# Side-chain chemistry in a minibinder for an HPF/RaiA family protein

How can a small helical protein grip a surface that is partly greasy and partly charged? The target, an HPF/RaiA family ribosome-associated protein from Christiangramia, sets nonpolar side chains beside acidic and basic ones. A binder has to cover the former without depriving the latter of polar partners.

Target sequence: MMLNQIHYVKIPESPALSNFTNRKLDLLRRRYDTIQNLHVHFKLENTRHGNAKVCAIECTTPGFRIHASATREYFEHALKTAMNELIKQLEKRNAVLQIV

Starting binder, 92 residues: SDEEDEEELYEIIKRYRRRNGRRAPRNLRRLIRNVLRRLRRKGIDVRAIVRRLREKPTKENFEWFIGQIFSLLDDDEEDQRDVFKLIDIIRQ

The predicted pose of the binder on its target:
């Protein structure tokens, strides 16, 4: 099993969040076997109404790179949203490649 | 009883937050009740969770508890805000 890359930008690591994220990324790799690299970043973004929690996912496949990102009140919500966006982009590209 | 588990966990989390210089938020009891109800519905042994945290209320065991709560995020529940909020409270 390949390890995924998870980076906590200037915030403390969370083993529980990392384990959950890795589990979701592993499922993604099983569904989309063309994925080469998955990088996940968790960071705070300073906004006018306080700090917001960001999850950004970069996914590299042969021929293209996908970036999905979400900003929410909680990191776990941001992860879920970013993952859903990434899946949508992967499905869109699979549909184009598989003209059946 | 379910109410006893909820109240005991509330006191455990309250003490843990106080140890870290933090106060218990007003809605903590409601969040615990809602999350524990969902954990029970999934067949997770809530009494065992409470026992482990009672015996050793360490950062490592609270991270383990957060891991148990993450099982709820696999559900298609429309409103996961109580789950997210409880996790955030414990992690701080």
């Amino acid at each position: 099993m390949m390890l995924n890359q998870i980076h906590y930008v200037k915030i403390p690591e969370s083993p529980a969040l990392s384990n959950f994220t890795n589990r979701k990324l592993d499922l993604l790799r099983r569904r989309y076997d063309t994925i080469q690299n998955l990088h996940v970043h968790f960071k705070l973004e300073n906004t006018r109404h306080g700090n917001a929690k960001v999850c950004a996912i970069e996914c590299t496949t042969p021929g293209f790179r996908i970036h999905a990102s979400a900003t929410r009140e909680y990191f776990e919500h941001a992860l879920k949203t970013a993952m859903n966006e990434l899946i949508k982009q992967l499905e869109k590209r699979n549909a184009v490649l598989q003209i059946v | 009883s379910d109410e006893e588990d909820e109240e005991e966990l509330y006191e455990i989390i309250k003490r843990y937050r106080r140890r870290n210089g933090r106060r218990a938020p007003r809605n903590l009891r409601r969040l615990i009740r809602n999350v524990l109800r969902r954990l029970r519905r999934k067949g997770i042994d809530v009494r065992a969770i409470v026992r482990r945290l009672r015996e050793k209320p360490t950062k490592e065991n609270f991270e383990w508890f957060i891991g148990q709560i993450f099982s709820l995020l696999d559900d298609d529940e429309e409103d996961q805000r109580d789950v997210f909020k409880l996790i955030d409270i414990i992690r701080q």

The binder's helix 4 lies against target P15, A16, L17 and F20, while its helix 5 meets target Y74, E76 and H77. All structures and binding changes here come from computation, not laboratory measurement. Each variant makes replacements in the working design, the best binder so far, and is compared with it.

## I87Y/R91D

What is the predicted binding consequence of I87Y/R91D? Binding is reduced, and the model cannot place the binder reliably. I87 rests against target E76, while R91 forms a salt bridge with that glutamate and a hydrogen bond to target S14. Aspartate may turn attraction into repulsion and tyrosine may crowd the spot, but their effects cannot be separated.

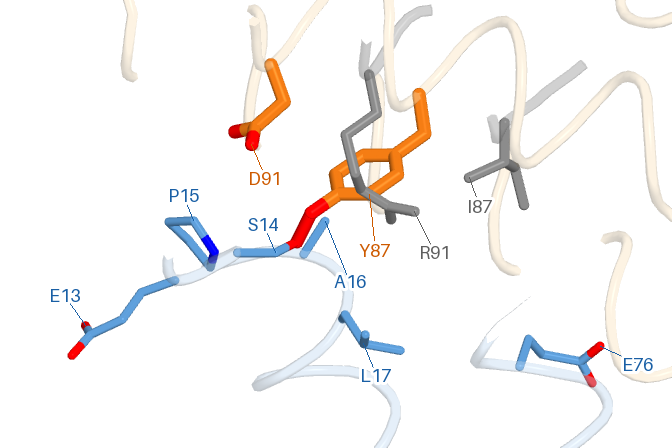
I87Y/R91D near target S14 and E76, with old side chains gray, new ones orange and target residues blue. These views use one predicted model apiece and draw its polar contacts as dashes; some don't hold up in repeat predictions, and the text doesn't count them.

## F84L/R91K

Does F84L/R91K do anything to predicted binding? Yes, it weakens it, leaving the binding geometry uncertain. F84 lies against target Y74, E76 and H77, and leucine lacks its flat ring. Lysine keeps the charge of R91 but has fewer hydrogen-bond donors to share between target S14 and E76. Either difference could matter.

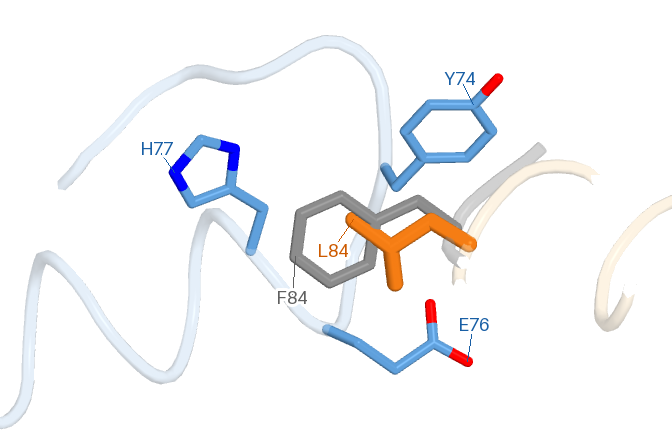
F84L beside target Y74, E76 and H77.

## E63M/F84H/R91Y

Does E63M/F84H/R91Y raise, lower or preserve predicted binding? It lowers it, and no dependable complex emerges. E63 touches target P15 and hydrogen-bonds to the backbone of target A16, a bond methionine is poorly equipped to make. The other replacements alter both the ring at 84 and the salt bridge to target E76, so the cause is unresolved.

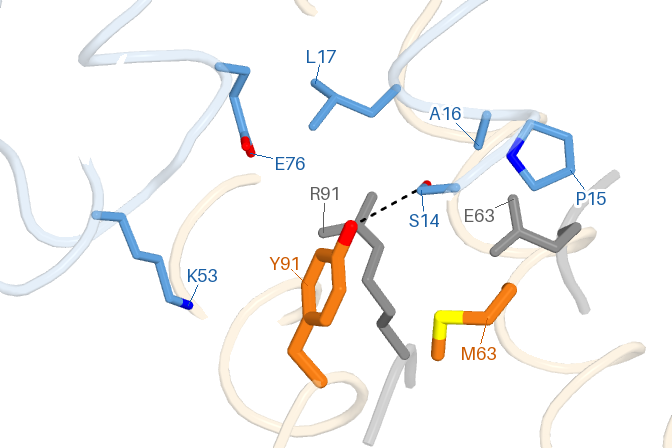
E63M and R91Y with target S14, P15, A16 and E76.

## E63Y/F70Y/L73Y

How does E63Y/F70Y/L73Y affect the modelled bound state? It is destabilised, with no clear docking arrangement. F70 covers target A16, L17, F20 and E76, and L73 adjoins the last two. The added bulk may be too much for this face of helix 4, and the carboxylate of E63 is again removed.

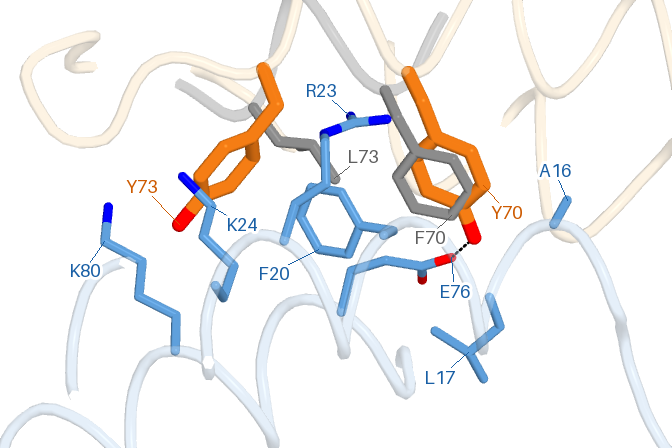
F70Y and L73Y facing target A16, L17, F20 and E76.

## K59R/F84H/R91Y

Is K59R/F84H/R91Y expected to increase affinity? Yes, a large increase is expected, and this becomes the working design. H84 keeps the phenylalanine's neighbours and adds a hydrogen bond to target E76, as a ring bearing an NH can. Y91 gives up the salt bridge but both hydrogen-bonds to and leans on target S14. Binder D76 also gains a salt bridge with target K80.

Neither lysine nor arginine at 59 keeps contact with the target. F84H/R91Y fared poorly alongside E63M, which suggests that E63 matters, though an indirect benefit from R59 is also possible.

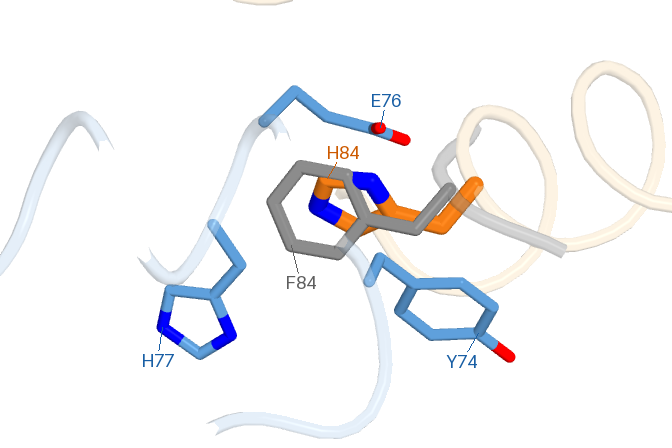
F84H among target Y74, E76 and H77.

## I66L/G67D

What happens to predicted binding with I66L/G67D? It is greatly reduced, and the binder's placement becomes unreliable. I66 sits against target A16, which G67 just grazes. Leucine reshapes a nonpolar contact, while aspartate adds bulk and charge where there may be room for neither.

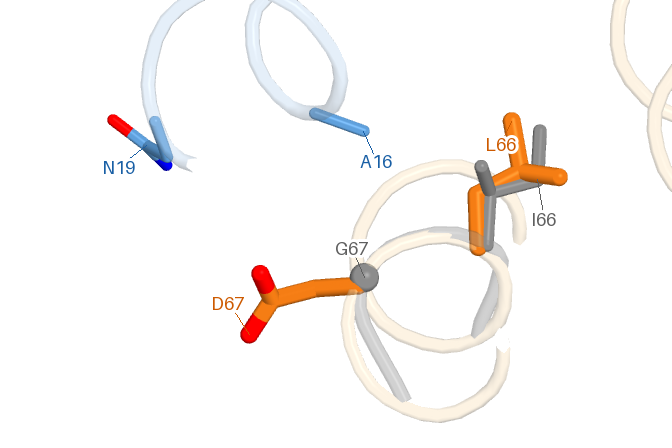
I66L/G67D, laid onto the earlier design's pose, near target A16 and N19.

## G67Q/R81E

Does G67Q/R81E change predicted binding at all? Yes, it weakens it sharply, again without a trustworthy complex. R81 has no lasting target contact to lose. Suspicion falls on G67, whose lack of a side chain may let helix 4 approach target A16, although neither variant changes it alone.

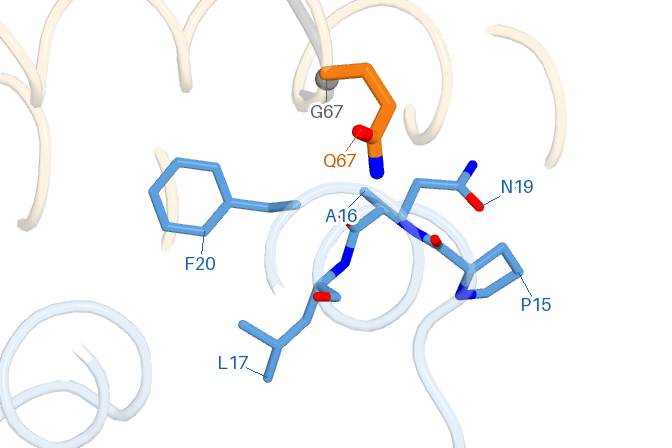
G67Q, laid onto the earlier design's pose, near target P15, A16 and N19.

## I66V

Does I66V raise, lower or preserve predicted binding? It lowers it greatly. Valine, one carbon smaller, still meets target A16, but contacts vanish elsewhere: the hydrogen bond from binder E63 to target S14, and the packing of binder H84 against target H77 and binder Y91 against target S14. The shorter side chain may let the whole binder settle differently.

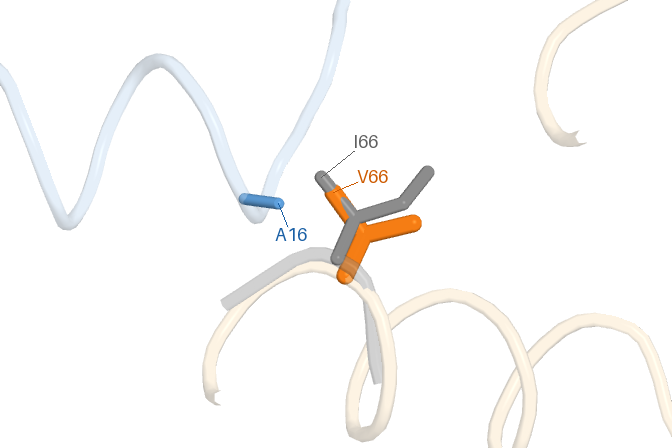
I66V next to target A16.

## E63Q/F70L/I87V

What is the impact of E63Q/F70L/I87V on the modelled bound state? It is strongly destabilised, and its geometry is in doubt. Glutamine removes the charge with which E63 accepts hydrogen bonds from target S14 and A16. Leucine removes the ring covering target L17 and F20, and valine trims an already slight contact with target E76. No single loss can be blamed.

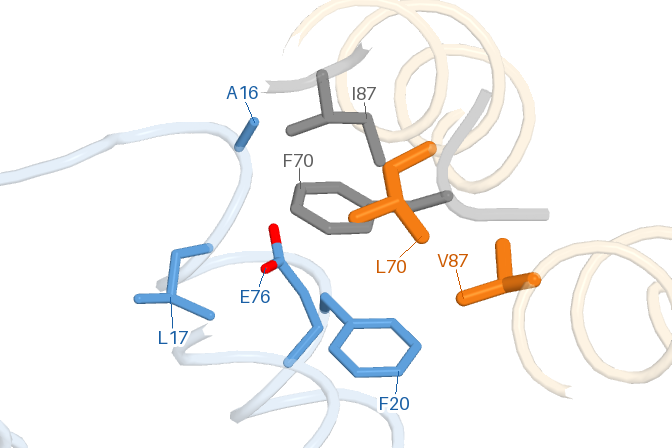
F70L and I87V with target A16, L17, F20 and E76.

## F70Y

Is F70Y expected to increase affinity? No, a large decrease is expected, and the model finds no convincing way to seat the binder. F70 lies among target A16, L17, F20 and E76. An added hydroxyl needs space and a hydrogen-bond partner, which this working design may not provide.

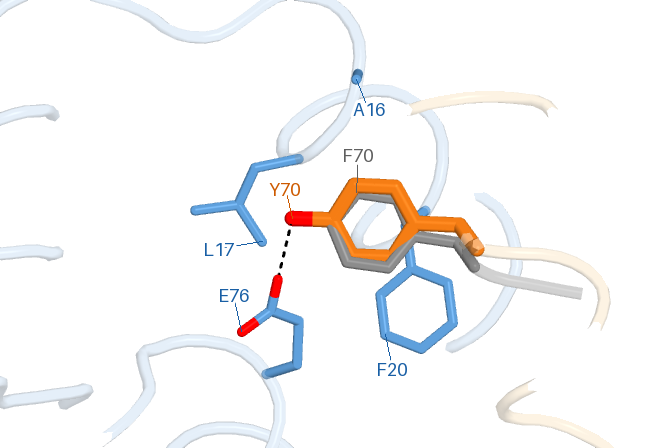
F70Y among target A16, L17, F20 and E76.

## D74G

What does D74G mean for predicted binding? Binding is much reduced, with no well-defined complex. D74 forms salt bridges with target R23 and K24. Glycine cannot pair with these basic residues and also tends to loosen helices, so both effects may contribute.

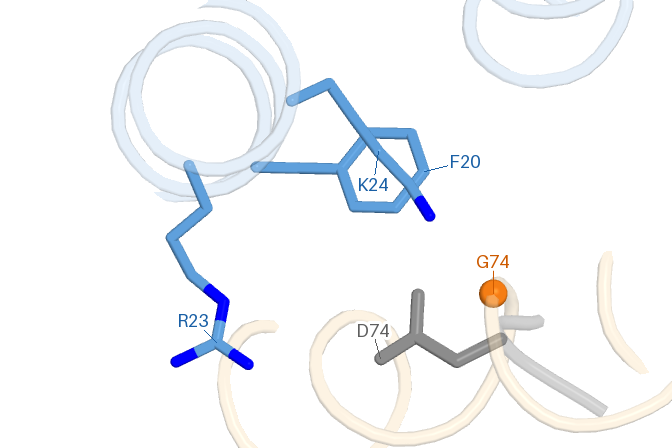
D74G opposite target F20, R23 and K24.

## I66L/R81E

Does I66L/R81E do anything to predicted binding? Yes, it strengthens it, and both replacements enter the working design. Unlike the arginine, E81 reaches target Y74, lying against it and making a hydrogen bond, despite the like charge of target E73 nearby. L66 only brushes target A16. The salt bridge from binder D76 to target K80 is lost, as is the packing of binder H84 against target H77.

The new bond is a plausible source of the gain, but it is not isolated. Each replacement earlier lost ground when paired with a change at G67, which strengthens the case for that glycine.

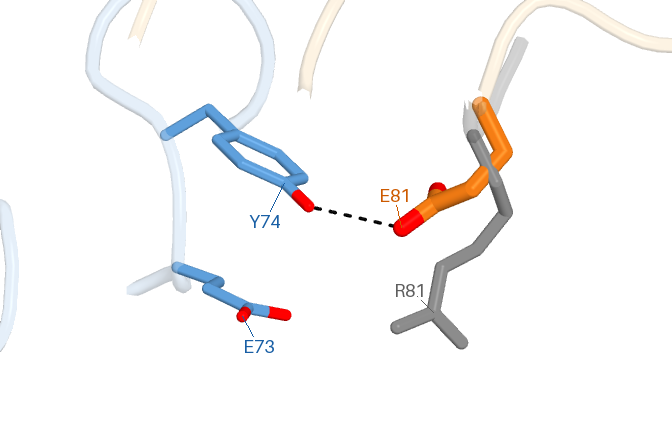
R81E beside target E73 and Y74.

## F70I/E81L

Does F70I/E81L raise, lower or preserve predicted binding? It lowers it by a wide margin. I70 keeps target L17, F20 and E76 but loses target A16. L81 escapes the charge repulsion and still touches target Y74, but cannot hydrogen-bond to it. Nonpolar contact alone seems insufficient at one or both positions.

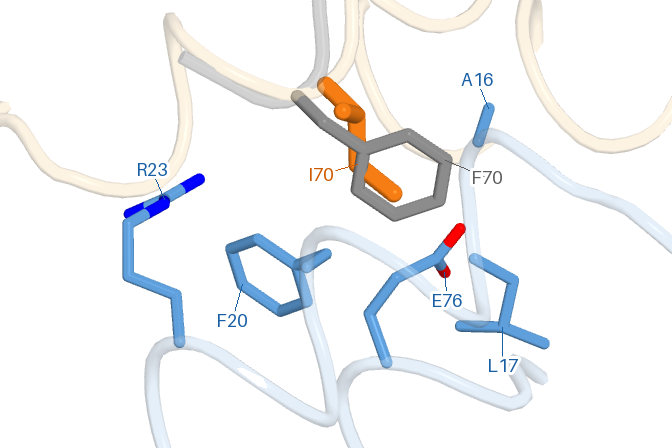
F70I with target A16, L17, F20 and E76.

## F70Y with L66 and E81 present

How does F70Y affect the modelled bound state in this setting? It is stabilised, and Y70 joins the working design. The ring keeps its contacts with target A16, L17, F20 and E76, and the hydroxyl hydrogen-bonds to that glutamate. Binder H84 also regains its contact with target H77 and hydrogen-bonds to it.

The same replacement was strongly unfavorable before I66L/R81E. Those changes may position the ring so that its hydroxyl finds a partner, a reminder that a replacement's value depends on its surroundings.

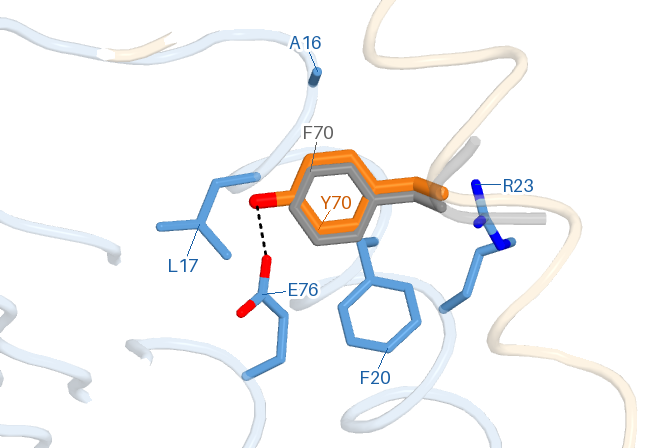
F70Y near target A16, L17, F20 and E76.

## D74T/I87N/Y91F

Is D74T/I87N/Y91F expected to increase affinity? No, a steep decrease is expected, and the binder's position cannot be trusted. Threonine lacks the charge that pairs with target R23 and K24, and asparagine replaces a nonpolar contact with target E76. Phenylalanine lacks the hydroxyl that Y91 now offers to the backbone of target P12. The lost charge echoes D74G, though any of these could contribute.

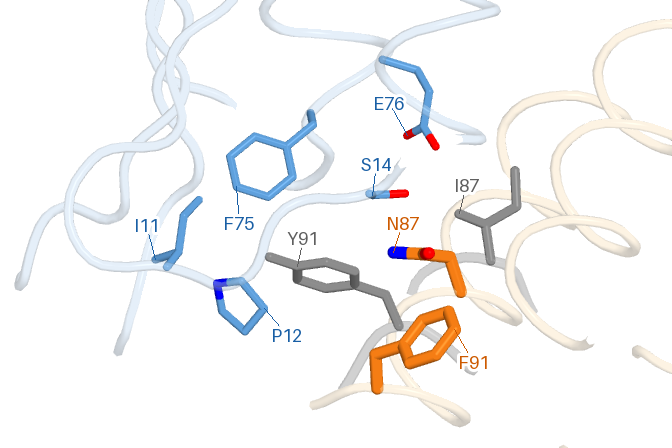
I87N and Y91F, laid onto the earlier design's pose, near target P12, S14, F75 and E76.

## Y91N

What is the predicted binding consequence of Y91N? Binding is reduced. Besides bonding to target P12, Y91 lies against target S14 and F75. Asparagine holds none of these contacts, probably because it is too short for the bond and too polar to replace the ring.

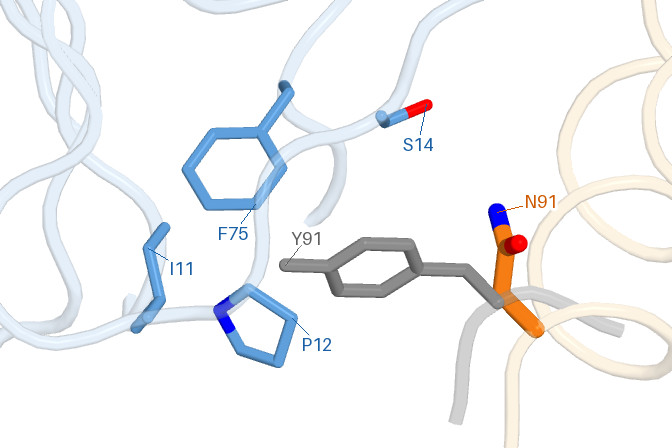
Y91N with target P12, S14 and F75.

## Y91L

Does Y91L alter predicted binding? Not really, it is about neutral, and Y91 stays. Leucine loses the hydrogen bond and only skims target S14 and F75, while binder L66 settles more firmly against target A16. Compared with Y91N, this suggests that some nonpolar bulk at 91 matters more than the bond.

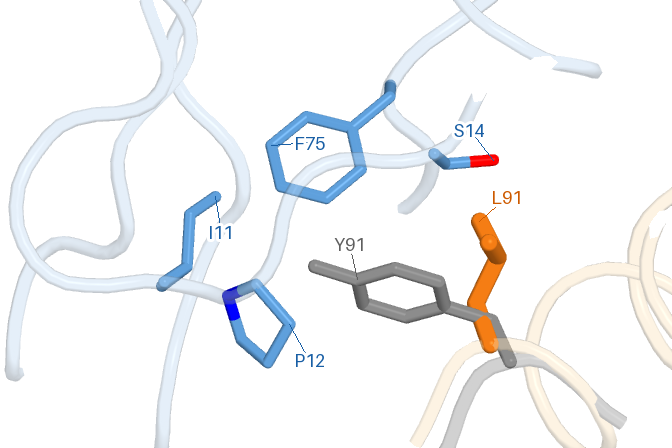
Y91L with target P12, S14 and F75.

## K85V

Does K85V raise, lower or preserve predicted binding? It roughly preserves it, and K85 is retained. Both side chains make only glancing contact with target Y74, so the charge here appears dispensable. Binder D88 loses its contact with that tyrosine at little apparent cost.

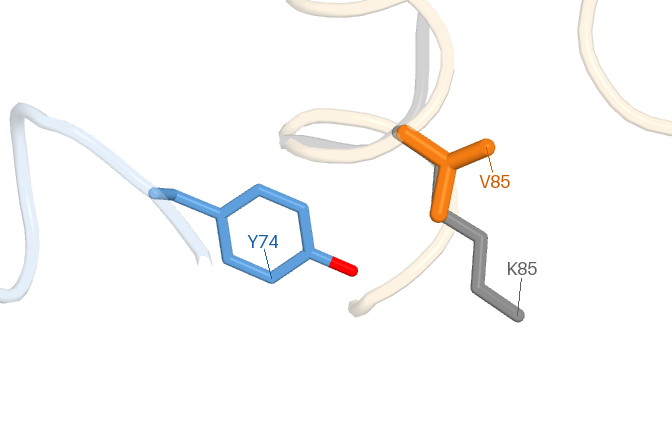
K85V beside target Y74.

## R15E/L73F

What is the impact of R15E/L73F on the modelled bound state? It is destabilised. Position 15, in helix 1, stays out of steady contact with the target, and F73 meets target F20 and E76 just as leucine does. The contacts do not explain the loss.

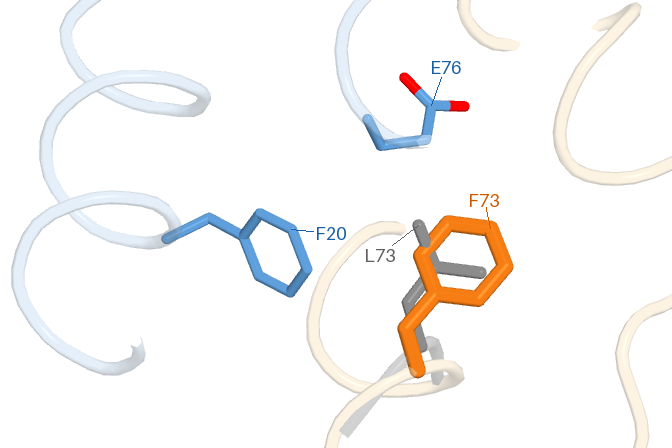
L73F against target F20 and E76.

## What this target wants

The best design carries K59R/I66L/F70Y/R81E/F84H/R91Y. It is predicted to bind far better than the start, and its interface is modelled with confidence.

Final sequence: SDEEDEEELYEIIKRYRRRNGRRAPRNLRRLIRNVLRRLRRKGIDVRAIVRRLREKPTRENFEWFLGQIYSLLDDDEEDQEDVHKLIDIIYQ

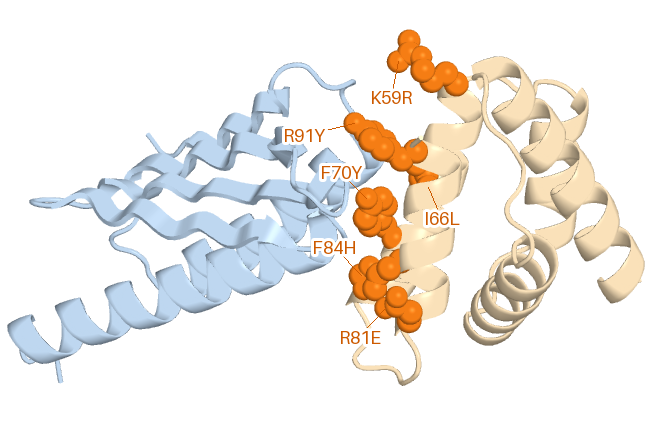
The final complex, with the target pale blue, the binder pale orange and side chains that differ from the start as orange spheres.

On binder helix 4, the predictions favor an aromatic ring at 70 over target A16, L17 and F20, with leucine beside it at 73. Tyrosine at 70 adds a bond to target E76, but is favored only once L66 and E81 are present. Carboxylates flank this patch: E63 for target S14 and the A16 backbone, and D74 for target R23 and K24.

On helix 5, they favor side chains that combine packing with hydrogen bonding, namely E81 at target Y74 and H84 at target E76 and H77. Binder I87 rests against target E76, and binder D88 pairs with target K53, though neither is tested alone. Position 91 suits tyrosine or leucine near target S14 and F75, while 85 tolerates valine.

The predictions argue against valine at 66, asparagine at 91 and removing the acid at 74. With less certainty, since other replacements came along, they also discourage replacing E63, adding a side chain at G67, enlarging L73 or giving up the ring at 70.